Side-chain changes in a minibinder designed against PncC

The target is the nicotinamide-nucleotide amidohydrolase PncC from Planctomycetaceae, or possibly one domain of it: MLPEFLIQAATQVKGALTRQGQRLVLAESCTGGLVANLLTSLPGISEYFCGSAVVYRWDTKMKWLGVKPETLEEYTDVSIETACEMALGVLRQTPEASVAASITGHLGPDAPQQQDGVICIAVAMRTVPGFDSPPELFTVKTFQCDALMEEMPLDIQTGADFTLRQHRQLAAARQMLNLILSALEPSA

The starting design is a 63-residue minibinder: MRRYLILDPEDDRWHSVVVDDDGSMSEKDRRIFERLDDKRREVFGEDLDIDDLDDAVNVVRVD

Modelled complex:
């Protein structure tokens, strides 16, 4: 059963895509396809959502999206540099899309202290009309899931049915949807 | 403190640097910045200006 607060976030993104006439493609790592699942649960989404590449390991990031091995070696798979290349890569592979977002992160528990719960989200766009315009990086941000979890509904925050890793994953999916929405409608 | 991703036009990779409020950078980030500035000057004829990074092409501010 998908939590209502996540369905609401996905509904807002669908609304923005509809109003803008844009198509979205995703690159997901730590969310494992949860964001795609939320979007595809909505009636009428097929005109606006192209798909999601779940690129969990280095090899799929490189081979499916063209993430450079040098970037992974220098900055690791959880970095704004890797998130940037994931979003640009998935948009480049999807000519009909005009917006891409990517997410990579350490949901933990037990990642190194400064990395445990850290996620990076990037949004890329085509800035001119037409499918042959090159993708451009629009925004990239880092977040700490533990802070994002404090903004979730109280019953979700205190629910005994989710592990820390699962709570962090819900917060990460919401934040990815929120950043996409913000990129589509920055004045809102 | 401001963090930026800057495109290296030679290898098409993005590199982050941090600029403190007074415009200073760590020695590591200064070397990265100067290398990117040299490459962009060679390839595009464009300088990086530390005071104008918010408006620079192929530079994205990371909040």
């Amino acid at each position: 059963m998908l939590p209502e607060f996540l369905i609401q976030a996905a509904t807002q993104v669908k609304g923005a895509l509809t109003r803008q006439g844009q198509r979205l493609v995703l690159a997901e790592s730590c969310t494992g396809g949860l964001v795609a699942n939320l979007l595809t649960s909505l009636p009428g989404i097929s005109e606006y959502f192209c798909g999601s590449a779940v690129v969990y390991r280095w090899d799929t990031k490189m081979k499916w999206l063209g993430v450079k091995p040098e970037t992974l070696e220098e900055y690791t798979d959880v970095s704004i540099e890797t998130a940037c290349e994931m979003a640009l890569g998935v948009l480049r592979q999807t000519p009909e899309a005009s917006v891409a977002a990517s997410i990579t992160g350490h949901l933990g528990p037990d990642a190194p202290q400064q990395q445990d719960g850290v996620i990076c989200i990037a949004v890329a766009m085509r800035t001119v009309p037409g499918f042959d315009s090159p993708p451009e990086l629009f925004t990239v941000k880092t977040f700490q899931c533990d802070a994002l979890m404090e903004e979730m509904p109280l019953d979700i925050q205190t629910g005994a049915d989710f592990t820390l890793r699962q709570h962090r994953q819900l917060a990460a999916a919401r934040q990815m949807l929120n950043l996409i929405l913000s990129a589509l409608e920055p004045s809102a | 403190m401001r963090r930026y991703l800057i495109l290296d036009p030679e290898d098409d990779r993005w590199h982050s640097v941090v600029v403190d409020d007074d415009g200073s950078m760590s020695e590591k980030d200064r070397r990265i910045f100067e290398r990117l500035d040299d490459k962009r000057r060679e390839v595009f004829g464009e300088d990086l200006d530390i005071d104008d990074l918010d408006d620079a092409v192929n530079v994205v501010r990371v909040d």

The site on the target combines a helical surface, running from E70 to R92, with a strand from L137 to T142 and the loop residue K68. It offers polar groups, such as T71, E74, Y75 and E81, and nonpolar ones, such as I80, C84, L88, L137 and V140. In the starting design, binder residues R13, W14, H15 and S16 meet it from the second strand, R3 and L5 from the first, and V60 and V62 from near the C-terminus.

All structures and outcomes described here are computed predictions of the interface, and none is measured. Each round changes the incumbent, the best design so far, and is compared with it. Residues numbered up to 63 belong to the binder, and all higher numbers to the target.

Round 1 makes the changes D11->E and R13->H. D11, in a loop, only grazes target K68, whereas R13 lies against K68 and E70, hydrogen-bonds to T71 and forms a salt bridge with E74. The pair is predicted to be severely damaging, and the binder can no longer be placed with confidence. Histidine is shorter than arginine and mostly uncharged, so it probably cannot sustain the link to E74.

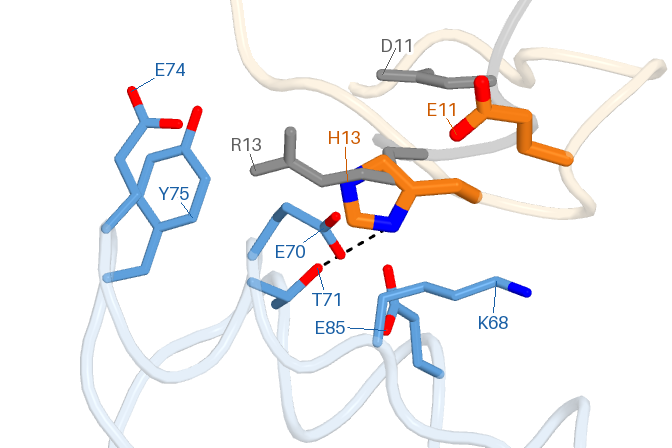
R13->H and D11->E near target K68, E70, T71 and E74, with old side chains in gray, new ones in orange and target residues in blue. In every panel, a dashed line is a polar contact in that particular model; only those that persist from model to model count as bonds in the text.

Round 2 combines H15->N with V60->Y. H15 hydrogen-bonds to target Y75, and V60, on the third strand, rests against L137. This variant is predicted to be damaging. Both new residues keep those contacts, but binder L5 loses V140 and W14 loses L137. The bulky tyrosine may disturb the neighbouring packing, although the asparagine could also be responsible.

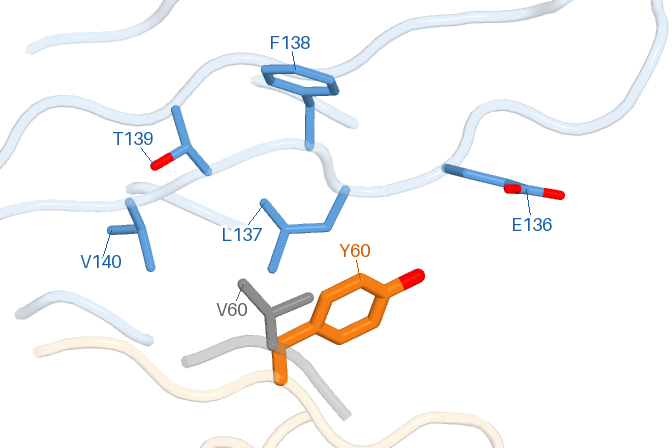
V60->Y beside target L137, T139 and V140.

In round 3 the changes are R3->N, R13->V and V60->L, affecting the contact with target I80, the polar network around E74 and the contact with L137, respectively. Together they are predicted to be highly damaging, and no reliable complex emerges. Valine can form neither of arginine's polar bonds, a plausible cause that cannot be separated from the other changes.

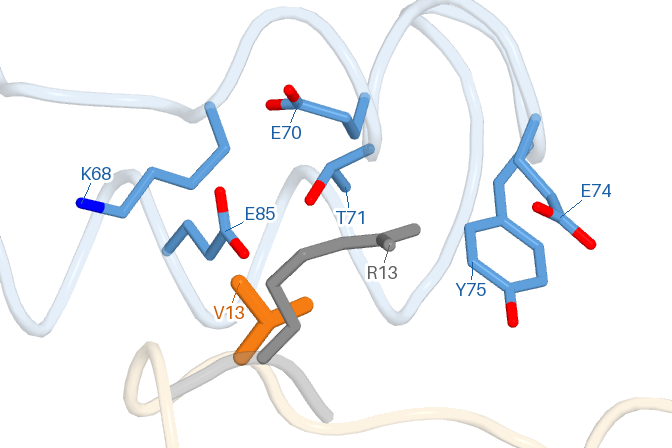
R13->V with target K68, E70, T71 and E74.

Round 4 tries D11->T, at the fringe of target K68, and N58->L, at a loop position with no consistent target contact. The changes are predicted to be tolerated, and the incumbent stays. T11 still only brushes K68, and L58 finds no partner. Binder D12 gains a backbone hydrogen bond and a salt bridge with K68 while R3 loses I80, shifts that may offset each other.

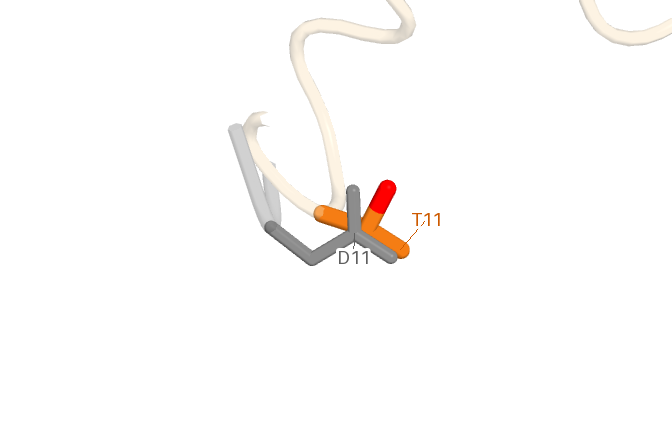
D11->T, with no target residue close enough to be drawn.

Round 5 pairs D11->E, next to target K68, with H15->N, at the hydrogen bond to Y75. The result is predicted to be damaging, even though N15 keeps that bond, E11 remains marginal and binder D12 gains a salt bridge with R92. The contacts do not explain the decline, but its recurrence with N15 suggests that the histidine offers more than a hydrogen bond.

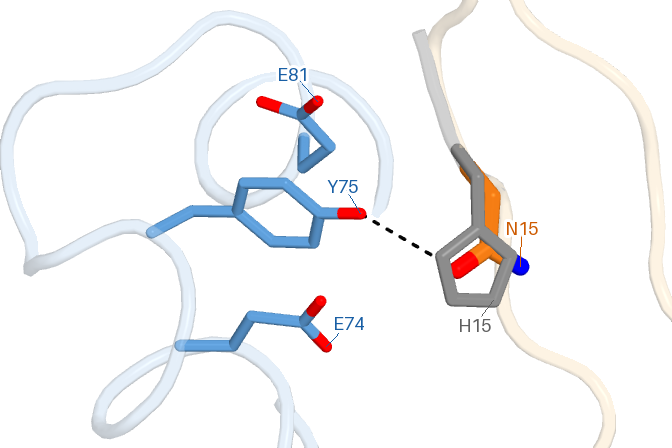
H15->N beside target E74, Y75 and E81.

Round 6 introduces R13->A and V62->I. R13 bonds to target T71 and E74, and V62, in the terminal loop, sits against I80 and V140. The effect is predicted to be severely damaging, leaving the binder's position uncertain. Alanine removes both the reach and the charge of arginine, though the larger residue at 62 may add to the harm.

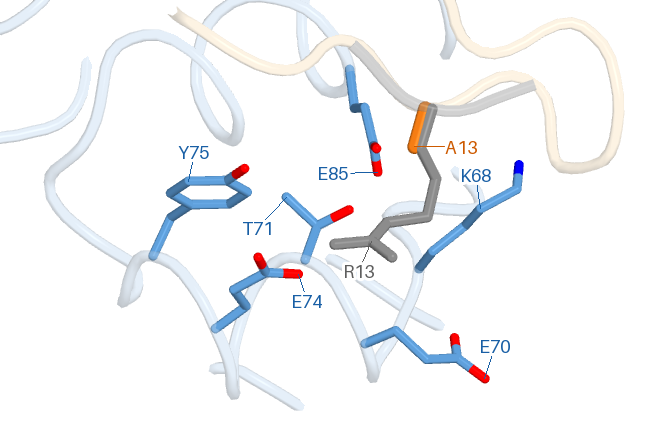
R13->A laid onto the earlier design's pose, near target K68, E70, T71 and E74.

Round 7 joins R13->H, at the salt bridge with target E74, to S16->K, where serine hydrogen-bonds to E81 through both backbone and side chain. This too is predicted to be highly damaging, with no dependable placement. Lysine might seem a good match for E81, but here it evidently does not make up for the missing arginine.

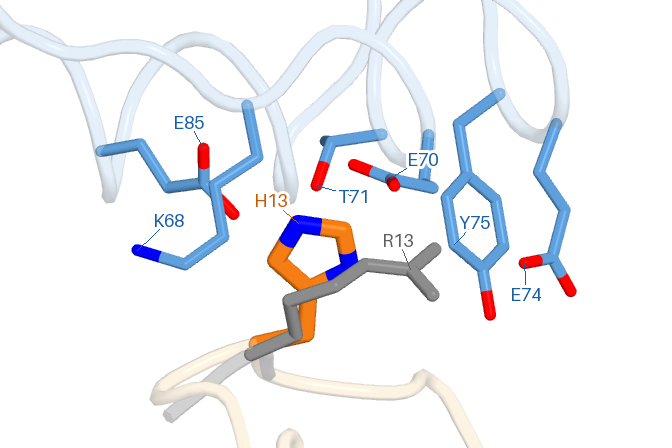
R13->H laid onto the earlier design's pose, near target K68, E70, T71 and E74.

Round 8 applies D11->T, D38->A and K39->N. D11 skims target K68, while the other two lie in the binder's helix without lasting target contacts. The combination is predicted to be advantageous and becomes the incumbent. The new residues add no contacts themselves, but binder D12 gains a salt bridge with K68, and L5 trades V140 for C84. That bridge also accompanied T11 in round 4, without a net gain, so the benefit may involve indirect effects of the helix changes.

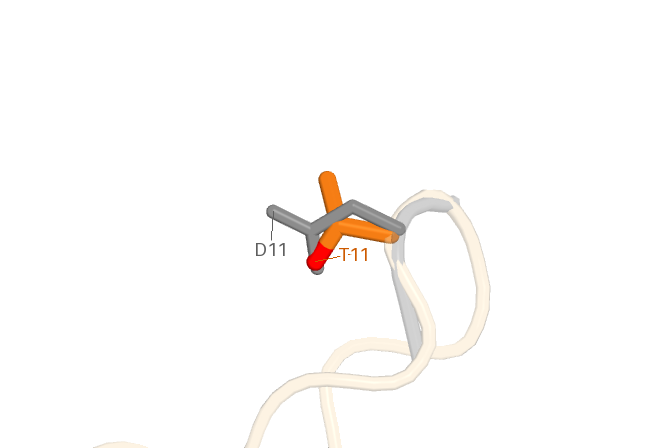
D11->T, with no target residue within drawing range.

Round 9 makes L7->H in the first strand and F44->L in the helix, where neither original residue regularly meets the target. The pair is predicted to be advantageous and is carried forward. Both positions remain out of contact, but binder H15 now lies against target Y75 as well as hydrogen-bonding to it. A small adjustment within the binder may seat the histidine better.

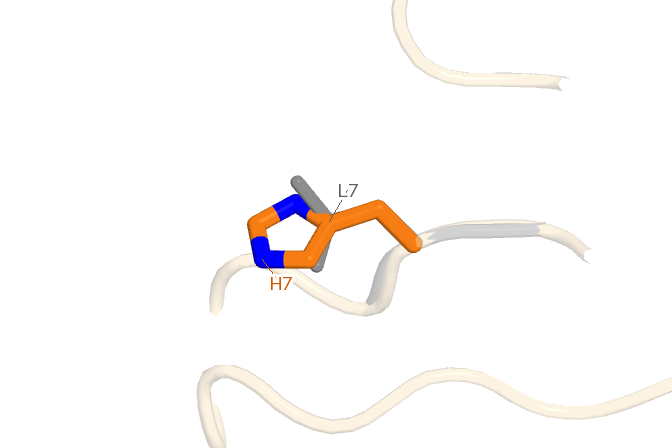
L7->H, with no target residue near enough to show.

Round 10 comprises T11->D, E46->R and V62->I. T11 grazes target K68, E46 is a loop residue with no regular partner, and V62 contacts I80 and V140. The set is predicted to be strongly damaging. Yet all three positions keep their contact patterns, binder L5 gains L137, and K28 gains a salt bridge with E74 and a hydrogen bond to Y75. These contacts do not account for the loss; a poorer fit of isoleucine at 62 is one possibility.

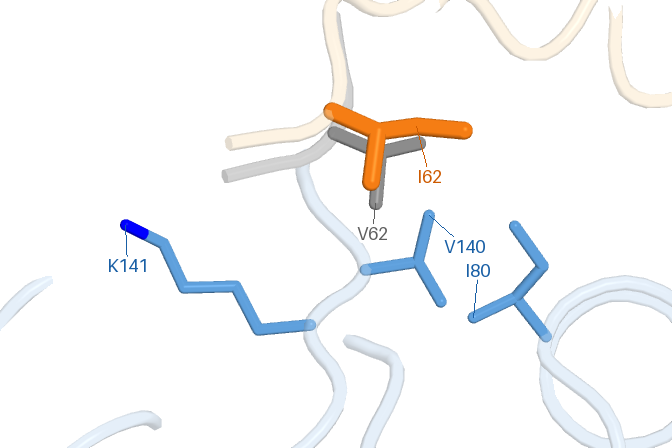
V62->I beside target I80, V140 and K141.

Round 11 tests R3->I and D12->N. By now R3 only skims target I80, while D12 holds the salt bridge with K68. The changes are predicted to be tolerated, and are not adopted. I3 has no consistent contact, N12 merely brushes K68, and binder S16 gains contact with I80. The K68 salt bridge therefore seems dispensable.

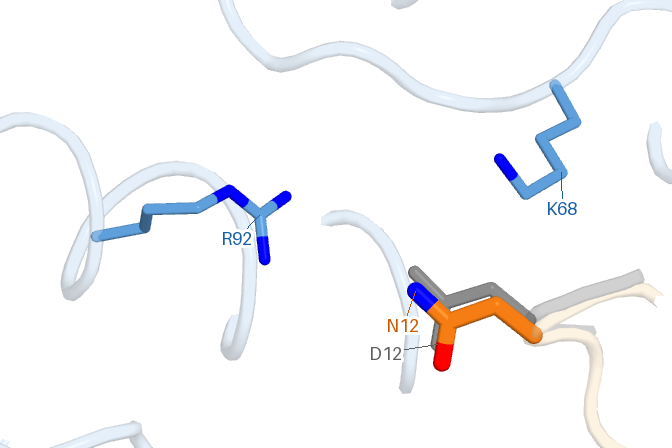
D12->N with target K68 and R92.

Round 12 brings together L5->N, R13->Y and V60->S. L5 lies against target I80, E81 and C84, and V60 against L137 and T139, while R13 has added a hydrogen bond to the backbone of E70. The outcome is predicted to be severely damaging, with no trustworthy arrangement of the chains. Tyrosine lacks arginine's charge, and the other changes put polar groups on largely nonpolar surface, so each could contribute.

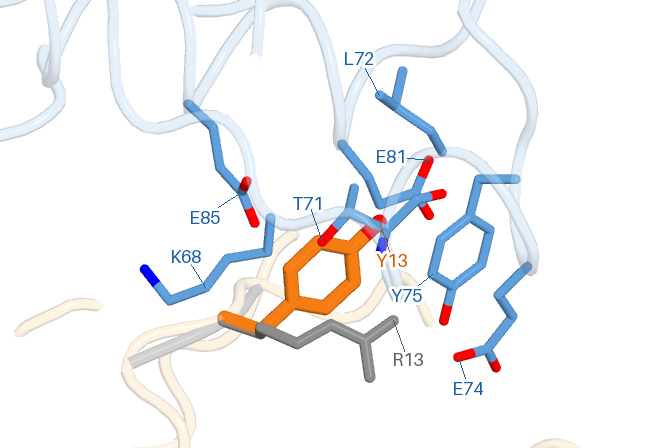
R13->Y laid onto the earlier design's pose, near target K68, T71, E74 and Y75.

Round 13 makes R13->L, in the network with target E70, T71 and E74, and D63->E, at a terminus that just reaches K141. The pair is predicted to be highly damaging. L13 still lies against K68 and E70 but loses the hydrogen bonds and salt bridge, while E63 makes fuller contact with K141. This suggests that arginine's value lies in its charged tip, which nonpolar bulk cannot replace.

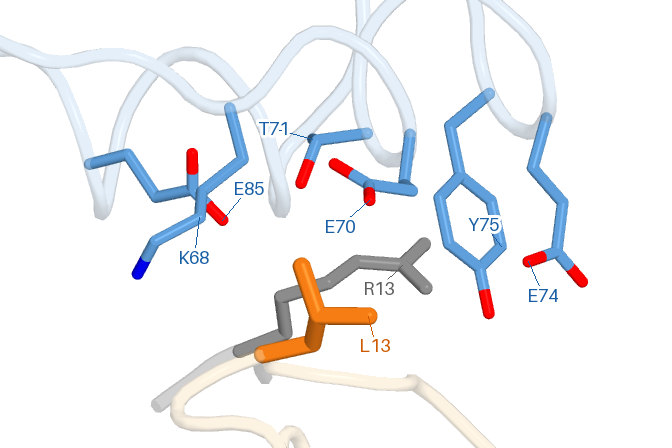
R13->L with target K68, E70, T71 and E74.

Round 14 applies R13->I and H15->G, replacing the partners of target E74 and Y75. It is predicted to be severely damaging, and the modelled binder finds no secure position. Neither new residue can form side-chain hydrogen bonds, and glycine may also loosen the strand.

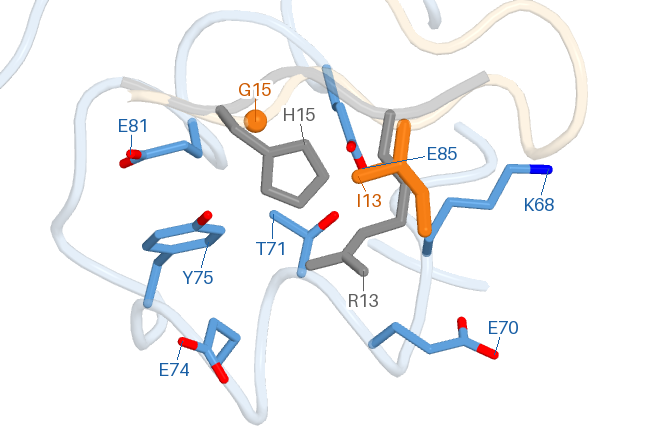
R13->I and H15->G near target E70, T71, E74 and Y75.

Round 15 introduces L5->A and S16->G. L5 contacts target I80, E81 and C84, and S16 hydrogen-bonds to E81. These truncations are predicted to be tolerated, leaving the incumbent in place. A5 only grazes L137 and V140, and G16 keeps just the backbone bond to E81. Binder D12 also loses its salt bridge with K68, and R13 its bond to the E70 backbone. Apparently neither the leucine's bulk nor the serine's hydroxyl is essential.

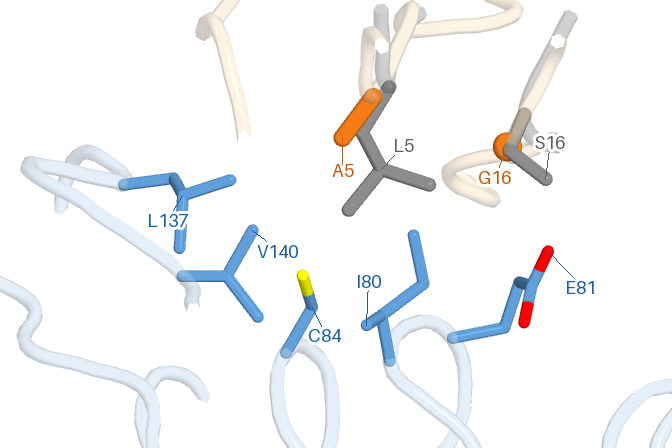
L5->A and S16->G near target I80, E81, C84, L137 and V140.

Round 16 combines L5->A, at the contact with target I80, E81 and C84, with D63->N, at the edge of K141. This pair is predicted to be advantageous and gives a new incumbent. A5 touches I80 and V140 only lightly, N63 has no regular contact, and D12 loses its salt bridge. However, binder S16 now lies against I80, and V62 against K141. The smaller residue at 5 may let its neighbours settle closer, but neither change can be credited alone.

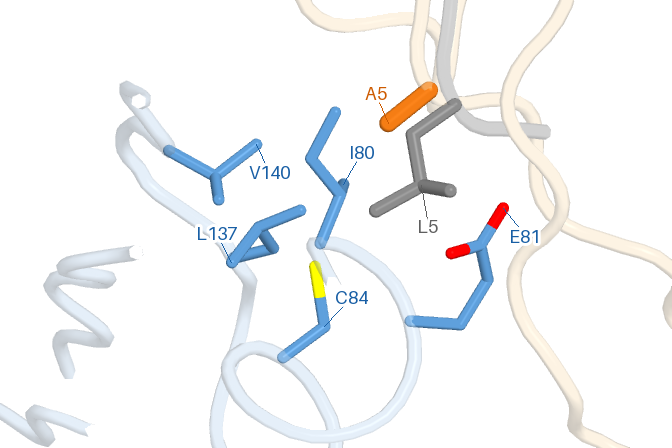
L5->A near target I80, E81, C84, L137 and V140.

Round 17 makes H15->Q, R61->V and V62->T. H15 engages target Y75, R61 skims V140 and K141, and V62 lies against I80, V140 and K141, with a backbone hydrogen bond to K141. The set is predicted to be strongly damaging. Q15 preserves the Y75 contacts and V61 still brushes K141, but T62 only grazes V140, K141 and T142. Binder V60 also loses L137, and D12 its backbone bond to K68. Threonine resembles valine in shape, so its polar hydroxyl may be what unseats this end of the binder.

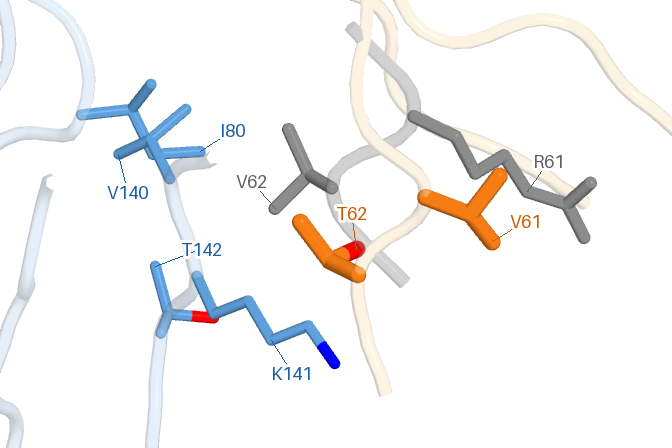
V62->T and R61->V beside target I80, V140, K141 and T142.

Round 18 tries R3->Q, where arginine rests against target I80, and V18->I, at a second-strand position without lasting target contact. Both together are predicted to be tolerated, and the incumbent is retained. Q3 only brushes I80 and I18 gains nothing, consistent with both positions being peripheral.

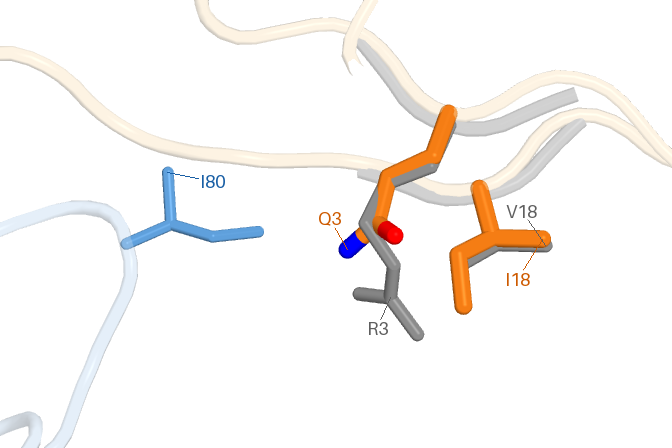
R3->Q and V18->I with target I80.

The best design is thus that of round 16, which carries L5->A, L7->H, D11->T, D38->A, K39->N, F44->L and D63->N. It is predicted to be far better than the start, with a confidently modelled interface.

Its sequence is: MRRYAIHDPETDRWHSVVVDDDGSMSEKDRRIFERLDANRREVLGEDLDIDDLDDAVNVVRVN

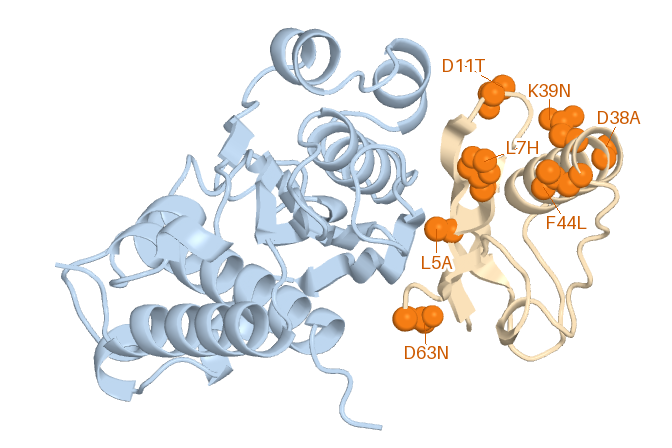
The whole final complex, with the target pale blue, the binder pale orange and side chains that differ from the start as orange spheres.

For this target, the predictions favor a binder whose second strand presents a long, positively charged side chain to T71 and E74. Every variant lacking R13 is predicted to be far worse, although each also carries other changes. Histidine is favored at 15, where it both hydrogen-bonds to and lies against target Y75; variants with asparagine or glutamine keep the bond yet fare worse. Position 16 appears to need a small residue whose backbone can bond to E81. Binder W14 covers the nonpolar patch of C84, L88 and L137, though its importance is untested.

Along the target's strand, the predictions favor compact, nonpolar valines, at 60 against L137 and T139 and at 62 against I80, V140 and K141. Larger or more polar replacements there occur only in damaging combinations and are best avoided. Positions 3 and 12 are more permissive, and alanine suffices at 5. The predicted gains come from leaving the central side chains intact and changing residues around or behind them, while an extra salt bridge is by itself no sign of a better design.